Side-chain replacements in a nanobody against an actinomycete thioredoxin

The nanobody covers a thioredoxin surface with two characters: a largely nonpolar patch where helices meet strands, and a C-terminal helix rich in charged and polar residues. All structures and outcomes described here are computed, not measured.

Target sequence: MATQTLTSQNFDEIVTGNDVVLVDFWADWCGPCKAFAPTFETSSEQHPDVVHGKVDTEAEQSLAAAANIRSIPTIMAFREGVLVFAQPGALPPAALEDLVSQVKGLDMDDVRKQLAEQEQQQQQS

Starting nanobody sequence: QVQLVESGGGLVQAEGSLRLSCLVSGDVLITGSMGWYRQAPGKQREFVARIFGSGRTDYADSVRGRFTISKDNSKKTLYLQMGSLQPEDTAVYYCRLRSFGVYWGQGTQVTVSS

The predicted pose of the binder on its target:
Amino acid sequence: MATQTLTSQNFDEIVTGNDVVLVDFWADWCGPCKAFAPTFETSSEQHPDVVHGKVDTEAEQSLAAAANIRSIPTIMAFREGVLVFAQPGALPPAALEDLVSQVKGLDMDDVRKQLAEQEQQQQQS
Amino acid sequence: QVQLVESGGGLVQAEGSLRLSCLVSGDVLITGSMGWYRQAPGKQREFVARIFGSGRTDYADSVRGRFTISKDNSKKTLYLQMGSLQPEDTAVYYCRLRSFGVYWGQGTQVTVSS
Repeated sequence: MATQTLTSQNFDEIVTGNDVVLVDFWADWCGPCKAFAPTFETSSEQHPDVVHGKVDTEAEQSLAAAANIRSIPTIMAFREGVLVFAQPGALPPAALEDLVSQVKGLDMDDVRKQLAEQEQQQQQS
Repeated sequence: QVQLVESGGGLVQAEGSLRLSCLVSGDVLITGSMGWYRQAPGKQREFVARIFGSGRTDYADSVRGRFTISKDNSKKTLYLQMGSLQPEDTAVYYCRLRSFGVYWGQGTQVTVSS
């Protein structure tokens, strides 16, 4: 599966409608973003079951702001519509492969349980 | 700027029904869940229901089978359909949203008379 462009129009549908979604926030002026792009593209070819989305932060300034993007590239991962990873900076190929494996391996019943417990603790304060 | 505005509360007789709405204004990216919480006088705020982006839902045991959470993404609105209401459901009901931080609404009063 090749990478696909995400915009404010399709972001929510893609993220909530797919099991695993990786997102690369980038811009054309960003050298490190362009250096990372081949790594992200290779991952999309090796993992056709994982959506590899790209957000052009210049074209999608409102979406980038909503995602709290402070630097690019920033890599995010969603599992079943839940943000499970966010890190500024490019990932080396081995680290991106590890990320894919870890996201696929998440027990989402446990993740949702942990989120619920965290929310209960926060509402006590 | 993100704002959550609840509506639909009021006074209702026991065994009655109400539908709460929470309108989300502003650009926001849901990173976890949206949900409803409630706080009765003199008590701590407690979880009522939540919905994840995937559509999965969780309910507190005290409301399971009586309350239904849903959302309408096109209207940016979260709903809580409350049925078979009892006096112990009396509380201020708050909408909550997780997006890189936590947002709360101002709350809407629900009063269930016996």

Numbering is sequential along each chain and follows no antibody scheme. In the starting model, CDR1 and CDR3 cover the patch around target F11, A67, F78 and L83, while all three CDRs and the framework reach the helix bearing target R112, L115 and E119. Each variant carries replacements in the binder and is compared with the working design, the best so far.

1. R50->Y/R56->Y ranks far worse than the starting design. In CDR2, R50 forms a salt bridge with target E119 and lies against A116, while R56 sits beside the like-charged target R112. The variant cannot be placed reliably. Losing the salt bridge may outweigh any relief of repulsion, but the two effects are not separated.

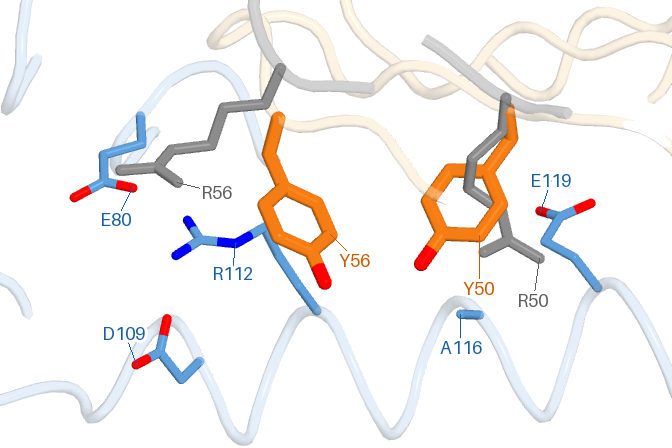
R50->Y/R56->Y near target R112, A116 and E119, with old side chains gray, new ones orange and target residues blue. Only one of the repeated predictions is pictured each time, with dashes for its possible hydrogen bonds; the text goes by what most predictions agree on, which may be fewer bonds.

2. F52->L is expected to reduce affinity sharply. The CDR2 phenylalanine rests against target V82, R112 and L115, and with leucine no dependable binding mode emerges. Leucine is also nonpolar, so this site probably needs the breadth of an aromatic ring.

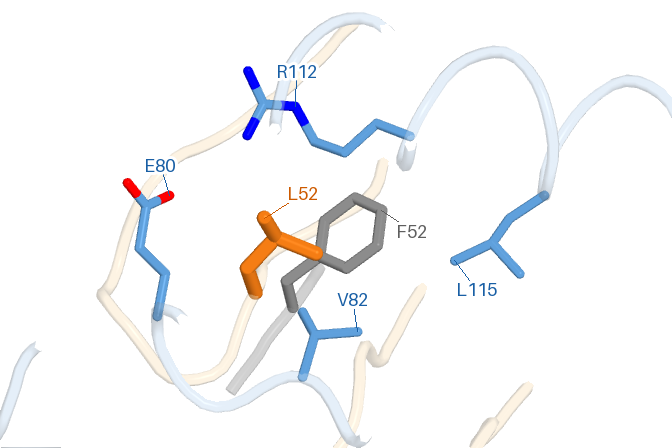
F52->L beside target V82, R112 and L115.

3. With S33->I/V102->A, computed binding goes down. S33 in CDR1 donates a hydrogen bond to target E119, whereas V102 in CDR3 only grazes target Q122. Isoleucine would put nonpolar bulk beside a carboxylate, but the variant's placement is uncertain and either replacement could be responsible.

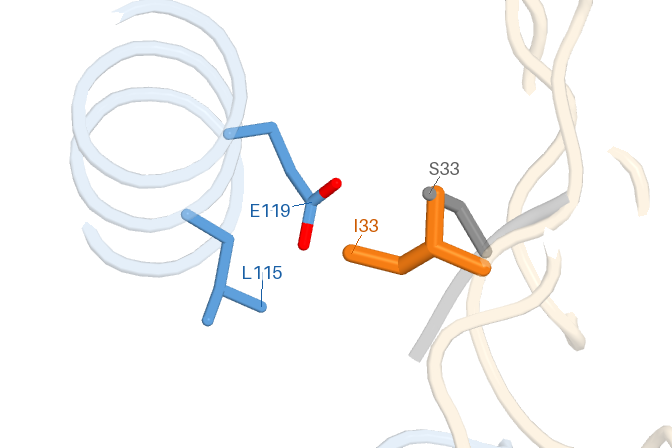
S33->I beside target L115 and E119.

4. F52->W comes out ahead in the prediction and enters the working design. Tryptophan keeps the contacts with target R112 and L115, though not V82. Binder T31 gains packing against target F11, D12 and V15 but loses its backbone hydrogen bond to L83, and binder S33 releases target E119. The larger ring may cover the helix better, although these distant changes could also contribute.

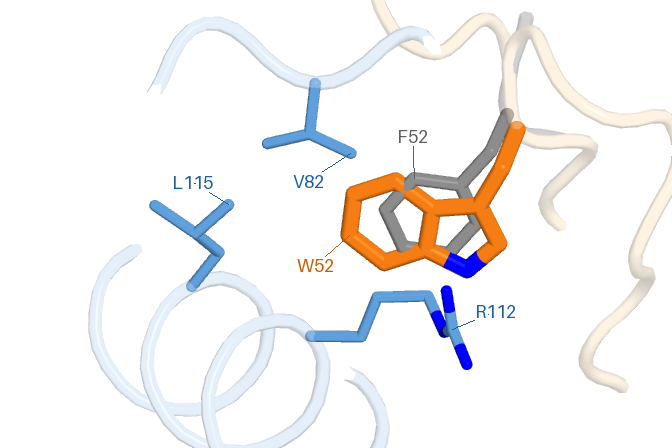
F52->W with target V82, R112 and L115.

5. G53->S ranks worse. The CDR2 glycine lies just within reach of target T16. Serine hydrogen-bonds to target D12 through both backbone and side chain, but the nanobody docks differently, suggesting that the previous arrangement accommodates a side chain here poorly.

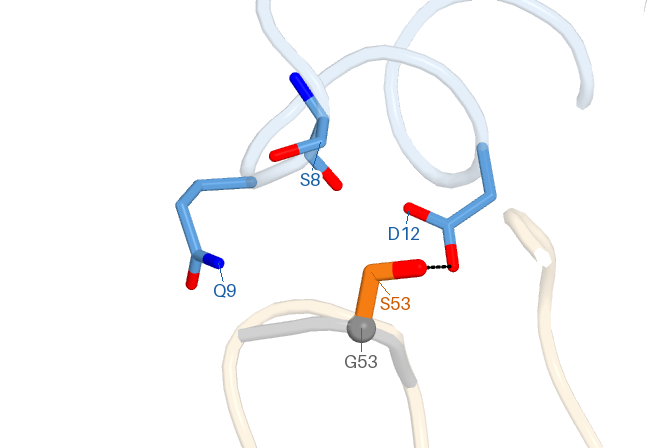
G53->S near target S8, Q9 and D12, with the earlier binder superimposed on the variant's pose.

6. W52->Y/G53->Y falls far behind in the prediction. It removes the indole lying against target R112 and L115 and adds a large ring where glycine skims target T16. No reliable complex results. Crowding in CDR2 is plausible, but this pair cannot assign the loss to either position.

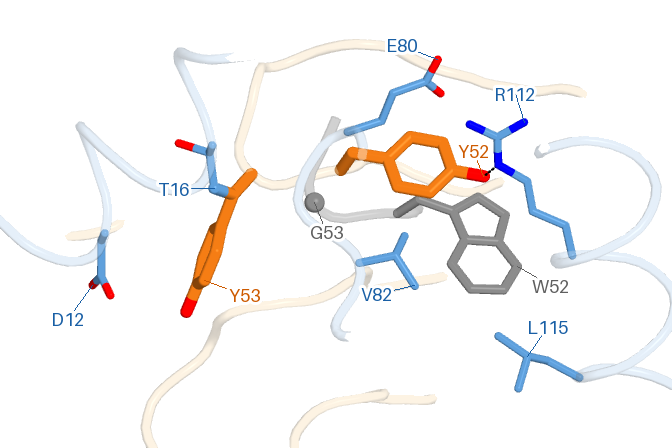
W52->Y/G53->Y among target T16, V82, R112 and L115.

7. D27->E leaves computed binding about the same and is not kept. Either acid at this CDR1 position only brushes target S62 and A66, so the extra methylene appears to find nothing useful.

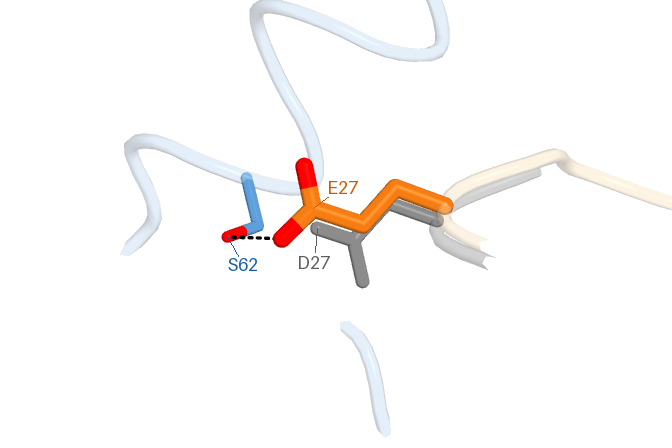
D27->E next to target S62.

8. F100->I is expected to enhance affinity and is carried forward. In CDR3, phenylalanine contacts target A67, M76 and L83, while isoleucine settles against target A67 and N68. Binder D27 gains contact with target A66, and binder L29 loses target L63. The compact side chain may seat the loop better in this design, but the contacts offer no clear explanation.

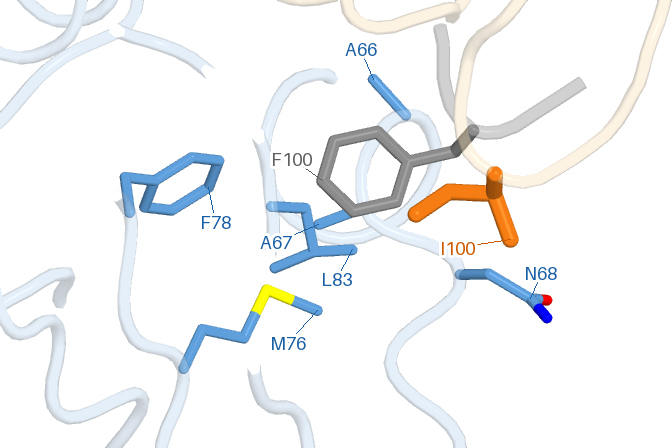
F100->I with target A67, N68, M76 and L83.

9. R96->Y ranks better and joins the working design. The CDR3 arginine makes a salt bridge with target E119 and a hydrogen bond to Q122. Tyrosine gives up both, yet still lies against target E119 and hydrogen-bonds to it. Because binder R50 already pairs with that glutamate, a neutral donor may suit this spot better than another positive charge.

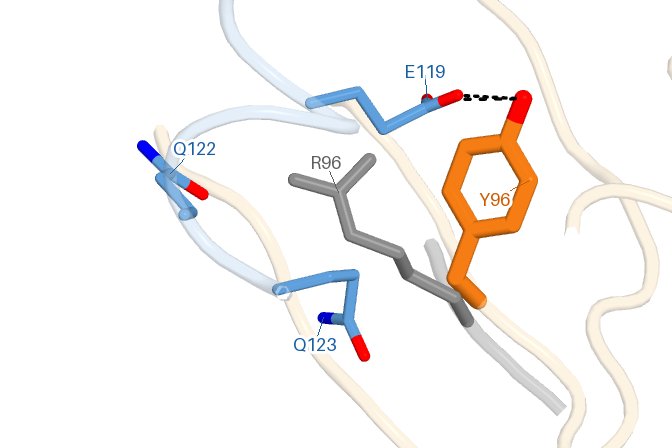
R96->Y beside target E119, Q122 and Q123.

10. Computed binding drops steeply with T31->N/R50->H. T31 in CDR1 contacts target F11, D12, V15 and T16 and hydrogen-bonds to the backbone of G81. Asparagine lacks its methyl group, and histidine, shorter than arginine and mostly neutral, is unlikely to preserve the salt bridge to target E119. Either loss could matter, and the variant has no trustworthy placement.

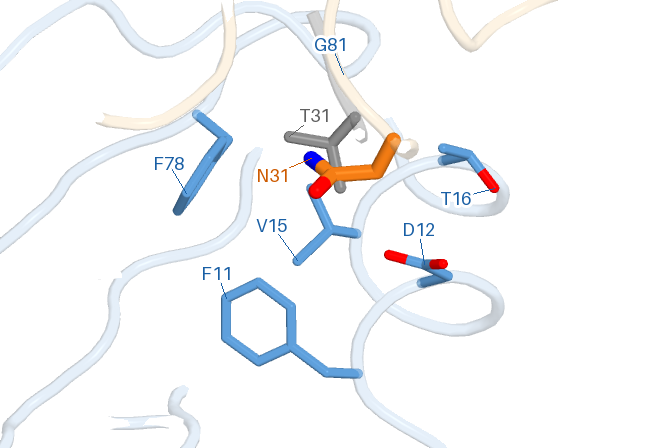
T31->N among target F11, D12, V15, T16 and G81.

11. T31->M ranks about level and is not adopted. Methionine leaves the threonine's site near target F11 for target A67, M76, F78 and L83, and pairs its backbone with that of L83. Binder S33 regains its hydrogen bond to target E119 as binder Y37 loses its own, and binder I100 loses target A67. The gains and losses seem to cancel.

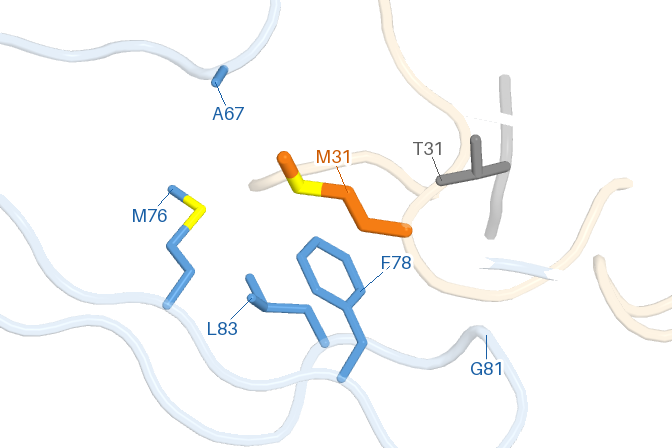
T31->M near target A67, M76, F78 and L83, with the earlier binder superimposed on the variant's pose.

12. V28->A/R50->M is expected to hurt considerably. Binder position 28 stays marginal to target A66, but methionine keeps neither the arginine's salt bridge to target E119 nor its contact with A116. The nanobody shifts, bringing framework Y37 and F47 to target A116. The lost charge pair is the likelier cause, though it is not isolated.

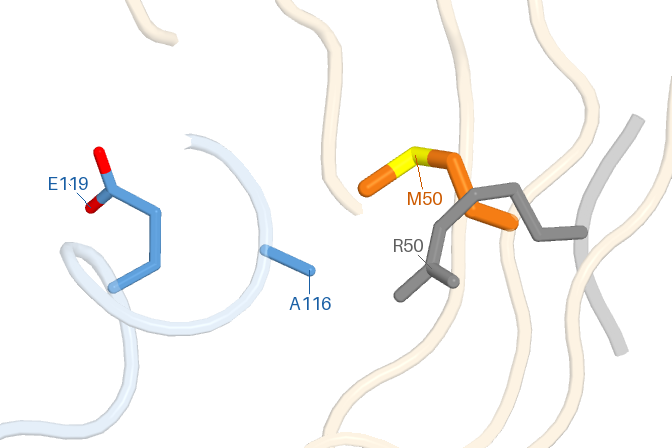
R50->M beside target A116 and E119.

13. S54->H makes little difference to the prediction, and serine stays. In CDR2, serine scarcely reaches target T16 and E80, whereas histidine lies against target E80 and R112 and hydrogen-bonds to the E80 backbone. These added contacts may only repay the cost of displacing water from polar groups.

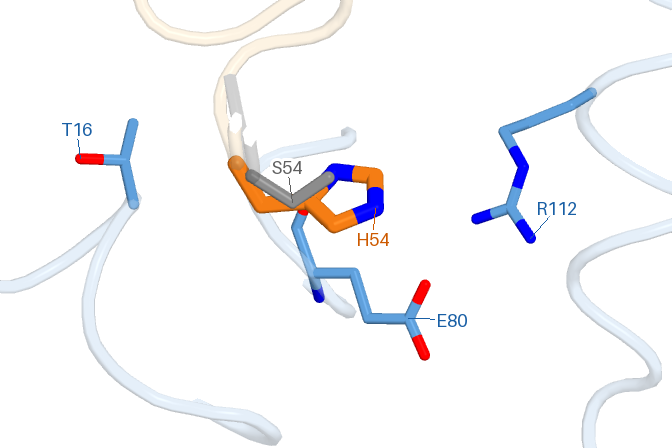
S54->H with target T16, E80 and R112.

14. L29->A ranks far worse. The CDR1 leucine fills a nonpolar site formed by target F11, A66 and A67, of which alanine reaches only F11. Binder D27 also loses target A65 and A66, and binder T31 its bond to target G81. A bulky side chain here probably anchors the loop.

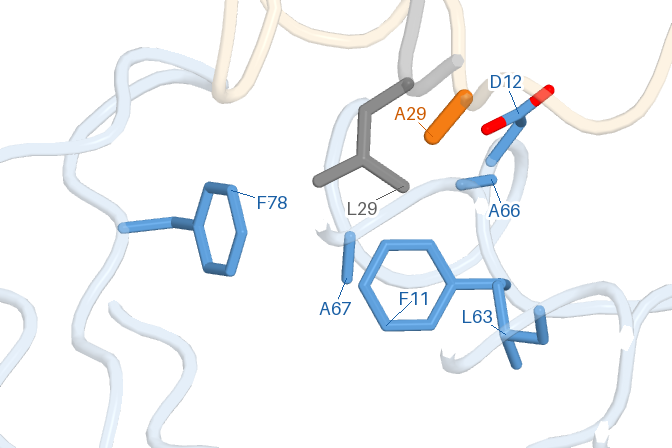
L29->A among target F11, A66, A67 and F78.

15. L29->A/R98->Y is expected to reduce affinity greatly. Besides shortening the leucine, it removes a CDR3 arginine that rests on target L115 and hydrogen-bonds to its backbone. The modelled complex is unreliable. Since L29->A alone produces a large predicted loss, little can be concluded about tyrosine at binder position 98.

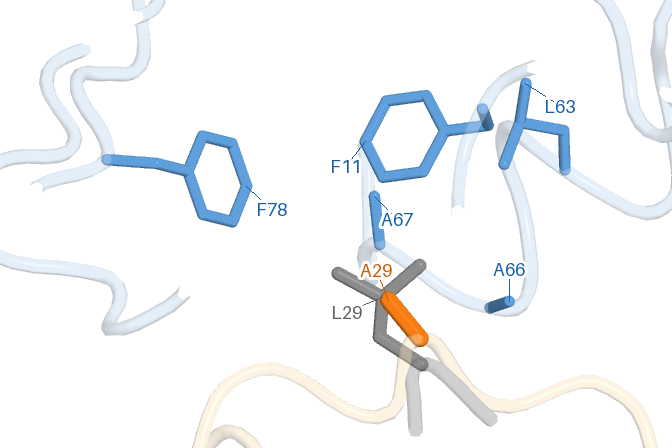
L29->A near target F11, A66 and A67, with the variant superimposed on the earlier design's pose.

16. G53->Y sends computed binding far down. Glycine sits at the fringe of target T16 and E80, and with tyrosine no convincing docking is found. Together with variant 5, this suggests a need for glycine's small size or backbone flexibility. This replacement could also account for variant 6 by itself.

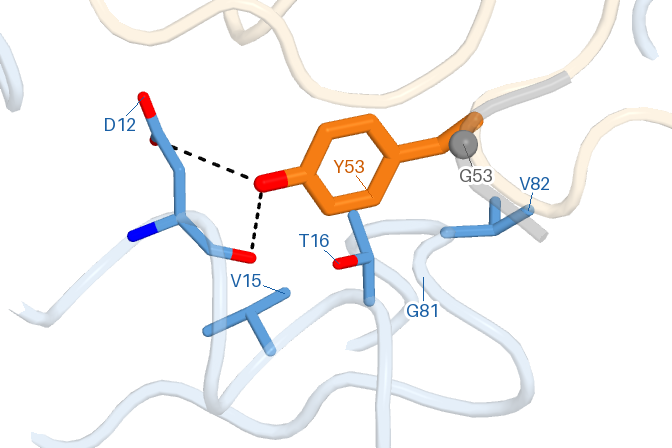
G53->Y beside target D12, V15, T16 and G81.

17. V28->F/L29->I is expected to help, and both replacements are kept. In CDR1, phenylalanine only grazes target A66, as valine does, and isoleucine retains target F11, A66 and A67. Binder T31 moves from target F11 to L83, restoring the backbone hydrogen bond, and binder S33 again bonds to target E119. Binder D27 loses target S62 and A65. A reseated loop may explain the gain, which neither replacement can claim alone.

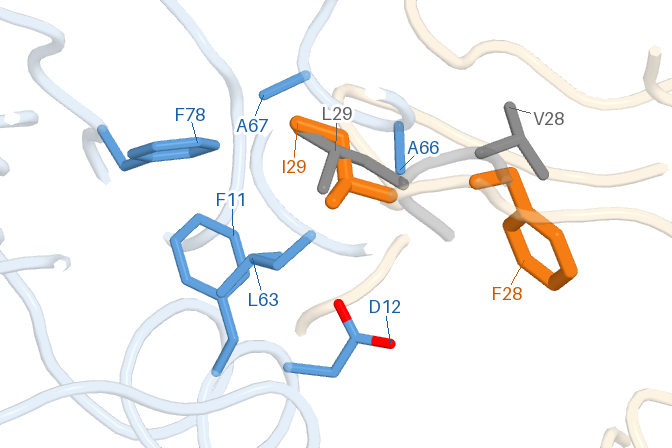
V28->F/L29->I with target F11, A66, A67 and F78.

18. I100->F leaves predicted affinity essentially unchanged, so isoleucine remains. The ring keeps target A67 and N68 and adds M76 and L83, while framework contacts along the target's C-terminal helix rearrange. The advantage of isoleucine in variant 8 therefore seems to depend on the rest of the binder.

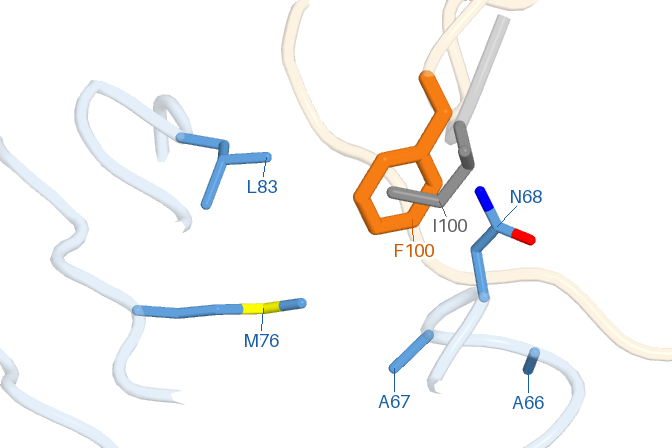
I100->F beside target A67, N68, M76 and L83.

The best design overall is variant 17, which carries V28->F/L29->I/F52->W/R96->Y/F100->I. It ranks far better than the starting nanobody, and its interface is predicted with confidence.

Final nanobody sequence: QVQLVESGGGLVQAEGSLRLSCLVSGDFIITGSMGWYRQAPGKQREFVARIWGSGRTDYADSVRGRFTISKDNSKKTLYLQMGSLQPEDTAVYYCYLRSIGVYWGQGTQVTVSS

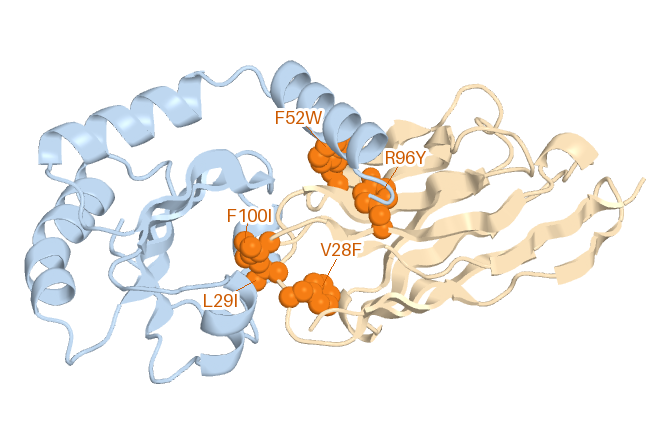
The final complex, with the target pale blue, the binder pale orange and side chains that differ from the start as orange spheres.

On the target's nonpolar patch, the predictions favor a large aliphatic side chain at binder position 29, against target F11, A66 and A67, and isoleucine or phenylalanine at binder position 100, against target A67 and N68. Binder position 31 accepts threonine or methionine, and its backbone can pair with target L83.

Along the C-terminal helix, they favor a broad aromatic at binder position 52, preferably tryptophan, over target R112 and L115. Target E119 is the polar center, forming salt bridges with binder R50 and R98 and hydrogen bonds with binder S33 and Y96. Every variant lacking R50 ranks far worse, although each also carries a second replacement.

The predictions thus argue against removing that arginine, shrinking binder position 29 to alanine or 52 to leucine, or adding a side chain at binder G53. Extra contacts alone, as at binder position 54, need not improve computed binding.